Researcher: The target is methylated-DNA--[protein]-cysteine S-methyltransferase from Eubacteriales: MISNYFDKNKTYYIHHFETPFGEMTAAADDDALVYLHFGHQNIFGSKKEINHIIDKTLKQLNEYFNGERKEFDIPLKVKAKEFQNMALEEIKNIKYGETCTYGEIAEKLGNKTYSRGVGATCRGNTIAIIIPCHRVVMLNEKGYYNYSGGNEVKKSLLELEEKYANN

The starting minibinder is: MLSEDEKIRRRLIKAVIRIMKEWGIKTEEEAEEFAGQQAFFLKRGIVPDEEDLDIDEDELDDYLDNIDVDEFKKELLEEYKKILNQ

The two are predicted to dock like this:
């Protein structure tokens, strides 16, 4: 199996835009969002153009950043292996303003020892925010969230959600 | 004697080169762009042809957690430029 994330025979549309949390890149085919993440990324052979999927994504992201949207209605395409898909489905169940630990997700998948695999799944998440890996956290020895590794965006997203969770 | 990290890096570079050939990368500008894309995904643990690499999953994850993507890109582009000049 080739783990290329994009199909060389498909047309992809790509758009780079600023958010309160930094620059993001969105990419879509004609039917679904295939990439959304922080940073400036290019996709080889893509068209720098906002299609109807990207347009919808931008509008919903703006509502989310303003505290007005708690759930997304965007068709997604994710290329992932079986374990990763199972983990992403459990992660999608984490509600706005709530969190789970990596161990709690792993236990839902059948074994707490899967927590490393859950971590790898979150690192490989290509649809940031909409698939809410930022809601999967590590607790320190005092039971507080650990934002190790300079994950300032994750902290900021959780703070945004905490601010608006009761609205 | 190759370190475990160097063995992993060489296998990853070979896999990306194969993909670059399949995608018809023909210029240095195209190679630079494609290499940047692959390095970004490697940093996130997205690995081309992982099943074909025959690398222990924990060792691969450790390597990727500490990958120097700039050095990876540099070596990849050096190897691919040799192919473009053949």
């Amino acid at each position: 199996m080739i783990s290329n994330y994009f199909d060389k025979n498909k047309t992809y549309y790509i758009h780079h835009f600023e958010t309160p949390f930094g620059e993001m890149t969105a990419a879509a085919d004609d039917d679904a969002l295939v990439y959304l993440h922080f940073g400036h990324q290019n996709i080889f052979g893509s068209k720098k153009e906002i299609n109807h999927i990207i347009d919808k994504t931008l509008k919903q992201l703006n509502e989310y950043f303003n505290g007005e949207r708690k759930e997304f209605d965007i068709p997604l395409k994710v290329k992932a292996k079986e374990f990763q898909n199972m983990a992403l489905e459990e992660i999608k169940n984490i509600k706005y303003g709530e969190t789970c630990t990596y161990g709690e997700i792993a236990e839902k998948l059948g074994n707490k020892t899967y927590s490393r695999g859950v971590g790898a799944t979150c690192r490989g998440n290509t649809i940031a925010i909409i698939i809410p890996c930022h809601r999967v956290v590590m607790l320190n020895e005092k039971g507080y969230y650990n934002y190790s590794g300079g994950n300032e965006v994750k902290k900021s997203l959780l703070e945004l959600e905490e601010k608006y969770a009761n609205n | 004697m190759l370190s475990e990290d160097e063995k992993i890096r060489r296998r990853l570079i070979k896999a990306v080169i194969r993909i670059m050939k399949e995608w018809g990368i023909k210029t240095e500008e195209e190679a630079e762009e494609f290499a940047g894309q692959q390095a970004f995904f490697l940093k996130r643990g997205i690995v081309p042809d992982e099943e074909d690499l025959d690398i222990d999953e924990d060792e691969l994850d450790d390597y990727l957690d500490n990958i120097d993507v700039d050095e990876f890109k540099k070596e990849l582009l050096e190897e691919y430029k040799k192919i473009l000049n053949q």

Modeller: Every structure and binding outcome here is predicted from a model, not measured.

Researcher: What is the effect of Lys43→Met + Gly45→Tyr on binding?

Modeller: Negative, by prediction, so the starting design remains the template, the best design so far. Binder Lys43 in helix 2 and Gly45 in the following loop only graze target Arg123, and the mutant cannot be placed reliably. The loop may need glycine's flexibility, but neither mutation is isolated.

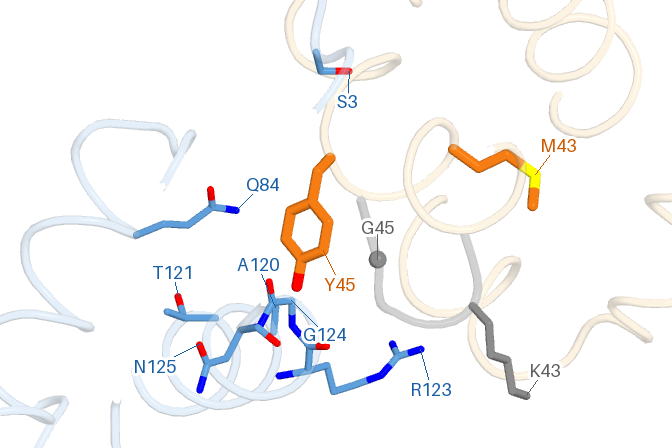
Lys43→Met + Gly45→Tyr laid onto the template's pose near target Arg123 and Gly124, with old side chains gray, new ones orange and target residues blue. Dashes in these pictures mark polar contacts in a single prediction; the text follows the consensus of the predictions, so the two can differ.

Researcher: Does Glu51→Met retain, exceed or fall short of the template's binding?

Modeller: It is predicted to retain it, and the template stays. Neither side chain at this binder loop position holds a steady target contact. Neighbouring Glu50 loses its salt bridge to target Lys81, which suggests that bridge contributes little.

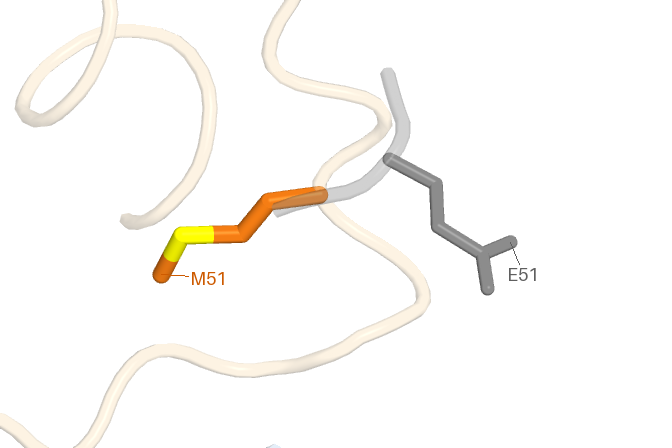
Glu51→Met, with the old binder laid onto the new pose and no target residue close enough to draw.

Researcher: Is Lys43→Trp likely to hurt the interaction?

Modeller: No, predicted binding stays about the same, and the mutation is not kept. Tryptophan only brushes target Arg123 and Ser148, so its ring has little to bury against. Binder Arg44 gains a hydrogen bond to target Asn125's backbone and binder Ile46 meets target Ile2, while the binder's Glu50 salt bridge disappears.

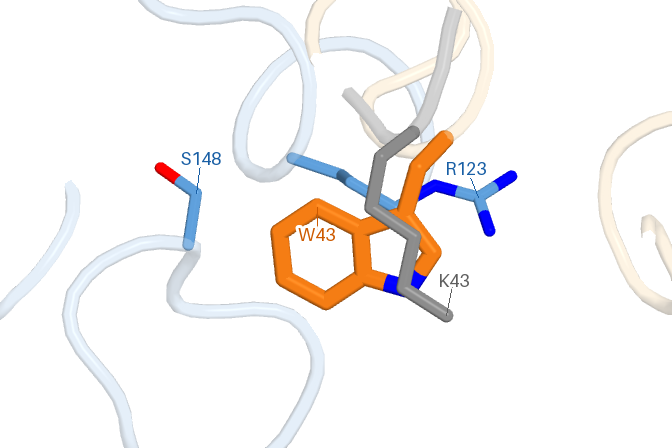
Lys43→Trp beside target Arg123 and Ser148.

Researcher: Is the Glu22→Trp mutant a stronger binder than the template?

Modeller: No, equivalent in the model, so the template stands. This helix 1 position hydrogen-bonds to target Lys8 through its backbone, which survives the swap. Tryptophan also rests against that lysine, without evident benefit.

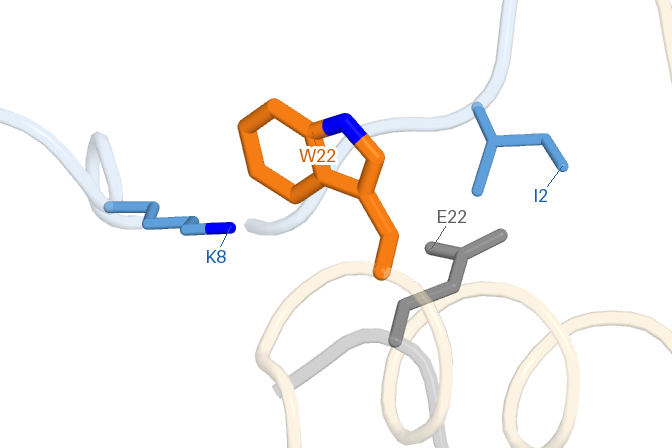
Glu22→Trp beside target Ile2 and Lys8.

Researcher: Is Phe41→Tyr + Leu64→Arg favourable or unfavourable?

Modeller: Unfavourable for predicted binding, and both are dropped. Binder Phe41 in helix 2 lies against target Phe6 and Tyr35, while Leu64 in helix 3 has no consistent contact. A hydroxyl may be awkward among those aromatic rings, or arginine may disturb the binder's fold. With no dependable pose for the mutant, the cause stays open.

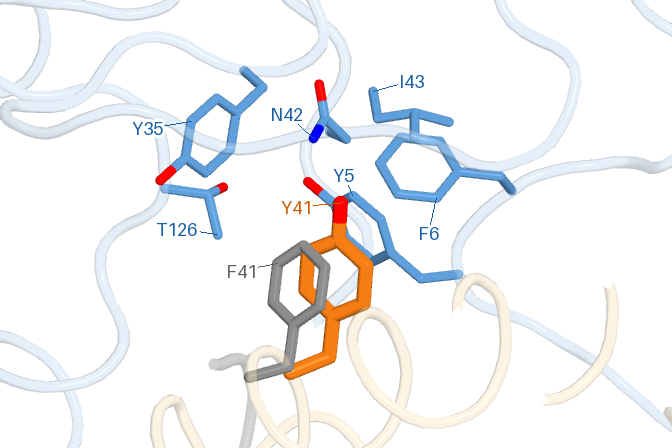
Phe41→Tyr among target Tyr5, Phe6 and Tyr35.

Researcher: What does Asp61→Met + Asp65→Glu do to binding?

Modeller: The predicted effect is positive, and this becomes the template. In binder helix 3, Asp61 forms a salt bridge with target Arg116, and Asp65 with target Arg123. In the mutant, Met61 lies against Arg116, while the longer Glu65 takes over the Arg116 bridge and leans on Arg123. Arginine offers a hydrocarbon stem as well as a charge, and this pair plausibly uses both.

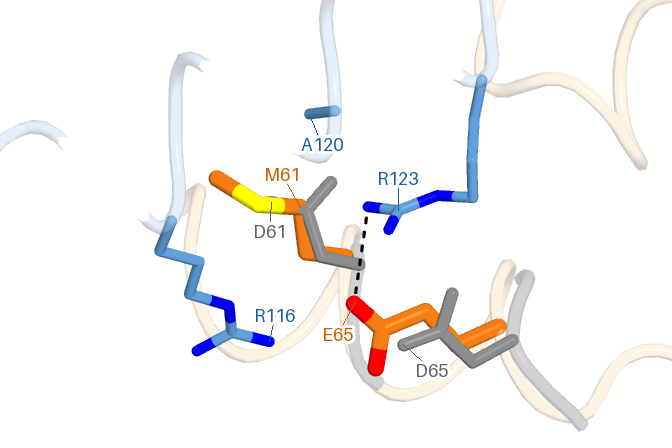
Asp61→Met + Asp65→Glu with target Arg116, Ala120 and Arg123.

Researcher: Does Ile46→Gln + Glu65→Thr match, exceed or fall short of that template?

Modeller: Its computed binding falls short, so neither is kept. At binder loop position 46, glutamine touches target Tyr5 just as isoleucine does. The short, neutral Thr65 loses the bridge to target Arg116 and scarcely reaches Arg123, and binder Met61 also leaves Arg116. Those losses are a likely cause, though Gln46 may contribute.

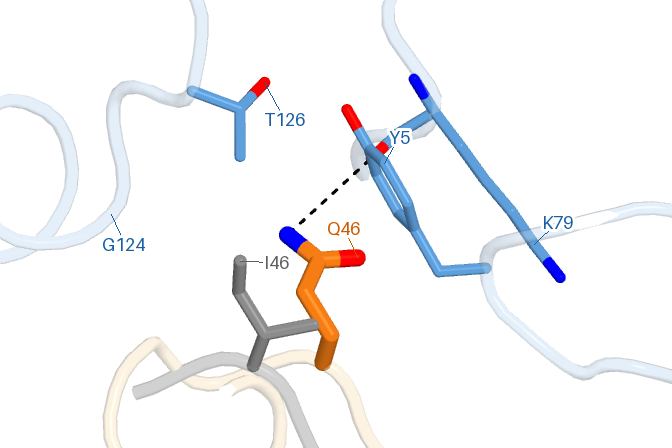
Ile46→Gln near target Tyr5, Lys79, Gly124 and Thr126.

Researcher: Would Val69→Ala hurt the interaction?

Modeller: No, it is predicted to help, and Ala69 joins the template. This helix 4 position has no stable target contact before or after, so the contacts do not explain the gain.

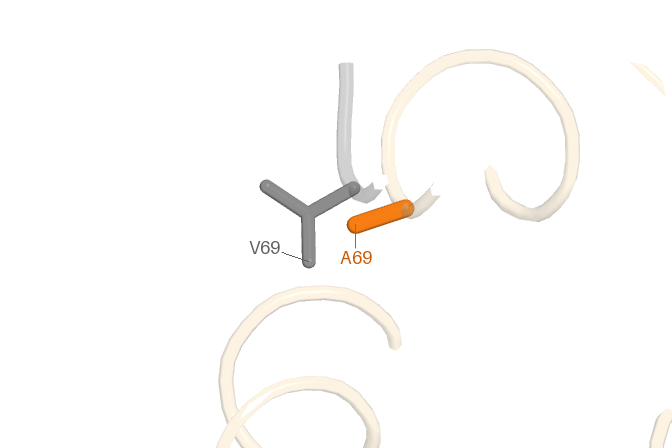
Val69→Ala, with no target residue near enough to draw.

Researcher: Does Arg44→Phe + Ile46→Leu make a stronger binder?

Modeller: No, weaker by prediction, and the template holds. Binder Arg44 in helix 2 hydrogen-bonds to target His37 and the Asn125 backbone. Phenylalanine loses both bonds, although it still touches His37 and keeps the backbone bond to target Gly124. Binder residue 46 meanwhile shifts from target Ile2, Ser3 and Gly124 to Tyr5. Either mutation could be responsible.

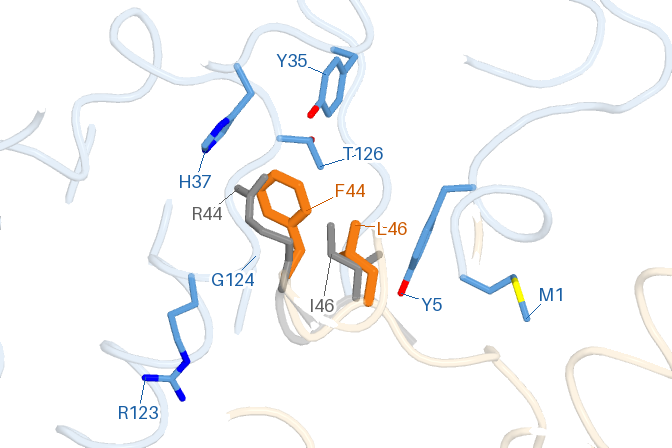
Arg44→Phe + Ile46→Leu near target Tyr5, His37 and Gly124.

Researcher: Is Glu22→Leu + Phe40→Tyr favourable for binding?

Modeller: Unfavourable in the model, so both are discarded. Binder residue 22 only skims target Lys8 either way. In helix 2, Tyr40 keeps phenylalanine's contact with target Gln41 and adds a hydrogen bond, but binder Glu33 loses contact with target Phe44. A new hydrogen bond need not pay, since it can merely replace one to water.

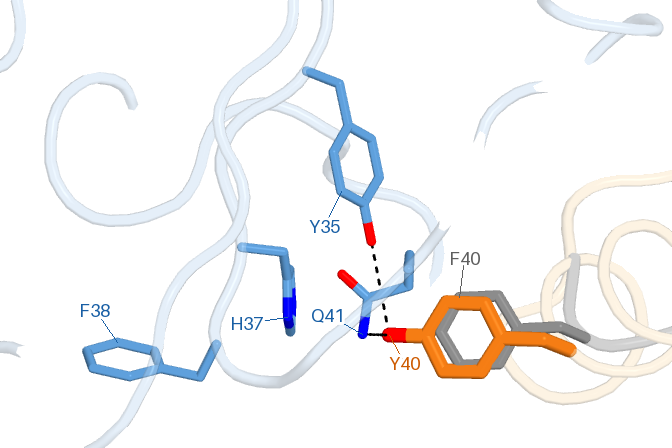
Phe40→Tyr beside target Tyr35, His37, Phe38 and Gln41.

Researcher: What is the effect of the reversion Met61→Asp?

Modeller: Negative for predicted binding, so Met61 stays. Methionine covers target Arg116 and Ala120, whereas aspartate makes only glancing contact with Arg116 and Arg123. Binder Arg44 also loses its bond to target Asn125. This single mutation suggests that nonpolar reach matters more at position 61 than a complementary charge.

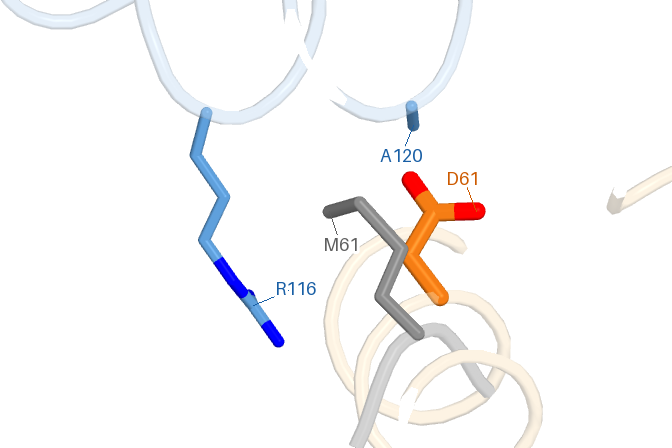
Met61→Asp beside target Arg116 and Ala120.

Researcher: Does Trp23→Glu + Gln37→Leu retain, exceed or fall short of the template's binding?

Modeller: It is predicted to fall far short, and is dropped. Binder Trp23 in helix 1 nestles against target Phe6, Asp7, Lys8 and Phe44, and binder Gln37 in helix 2 hydrogen-bonds to the Phe44 backbone. The mutant has no trustworthy pose. Glutamate lacks the broad ring and leucine lacks the amide, so either or both may unseat this patch.

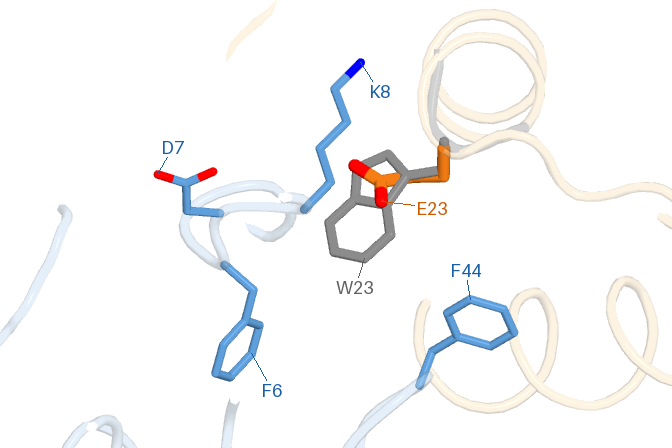
Trp23→Glu laid onto the template's pose, with target Phe6, Asp7, Lys8 and Phe44.

Researcher: Is Arg44→Phe alone likely to hurt?

Modeller: Yes, it is expected to weaken binding, and Arg44 stays. The ring sits against target Tyr35 and His37, and the backbone bond to Gly124 persists, but the hydrogen bonds to His37 and Asn125 vanish again. Aromatic contact apparently cannot replace them, even with binder Ile46 intact.

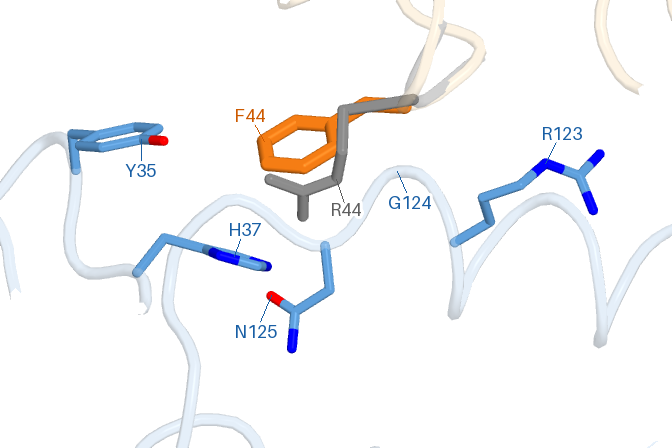
Arg44→Phe with target Tyr35, His37, Gly124 and Asn125.

Researcher: Is the Ile19→Gln + Phe40→Ala mutant stronger than the template?

Modeller: Yes, stronger in the model, and it becomes the template. Both direct contacts fade: binder residue 19 in helix 1 with target Asn4, and residue 40 with target Gln41. However, binder Phe41 now reaches Gln41, and binder Met61 reaches target Met1. Less bulk may let the binder settle differently, but neither mutation can be credited alone.

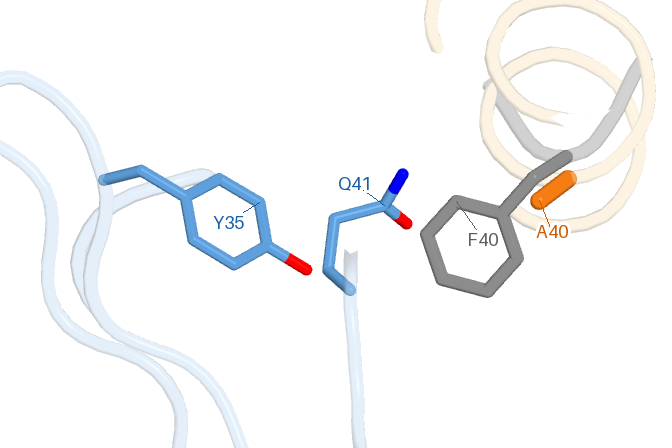
Phe40→Ala beside target Tyr35 and Gln41.

Researcher: Is Phe41→Leu + Arg44→Ala favourable or unfavourable?

Modeller: Strongly unfavourable by prediction, and neither is kept. Leu41 still meets target Tyr35 and Gln41 but loses Asn4 and Phe6. The template's Arg44 now hydrogen-bonds to target Tyr35, whereas Ala44 offers only a backbone bond to His37. Binder Ile46, Val47 and Met61 also lose contacts with the target's N-terminus. New contacts from binder Gln37 and Leu53 apparently cannot make up for the smaller side chains.

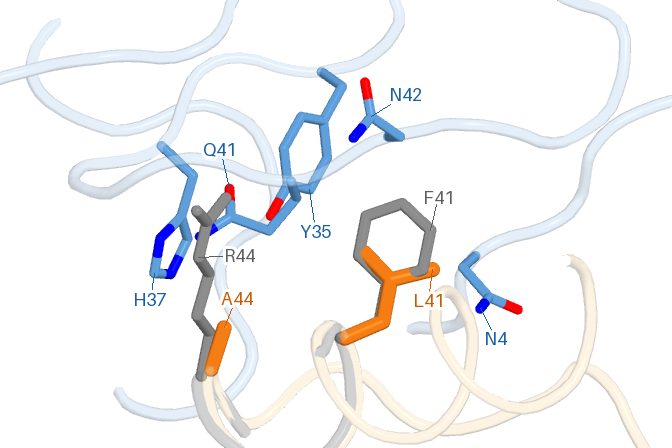
Phe41→Leu + Arg44→Ala, with the old binder laid onto the new pose near target Asn4, Tyr35, His37 and Gln41.

Researcher: Which design is best overall?

Modeller: The one carrying Ile19→Gln + Phe40→Ala + Asp61→Met + Asp65→Glu + Val69→Ala. It has a confidently modelled interface and is predicted to bind far better than the start: MLSEDEKIRRRLIKAVIRQMKEWGIKTEEEAEEFAGQQAAFLKRGIVPDEEDLDIDEDELMDYLENIDADEFKKELLEEYKKILNQ

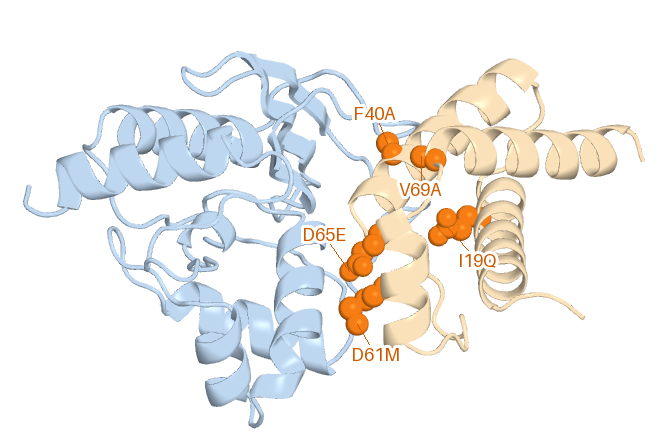
The final complex, with the target pale blue, the binder pale orange and side chains that differ from the start as orange spheres.

Researcher: What does this target want from a binder?

Modeller: The predictions favour aromatic side chains at binder positions 23 and 41, against the patch formed by target Phe6, Tyr35 and Phe44, with binder Gln37 bonding to the Phe44 backbone. That evidence comes from paired mutations. Single mutations support hydrogen-bonding arginine over phenylalanine at binder position 44, and methionine over aspartate at 61.

Around target Arg116, the favoured arrangement combines that methionine with salt bridges from binder Asp62 and Glu65. Binder Ile46 and Val47 hold the target's N-terminus through close contact and Val47's backbone hydrogen bonds. Alanine is favoured at binder position 69, and at 40 when paired with Gln19.

The predictions argue against removing the binder's rings at 23 and 41, stripping the polar group from 44 or shortening 61. Larger nonpolar side chains at the peripheral positions 22, 43 and 51 bring no predicted gain.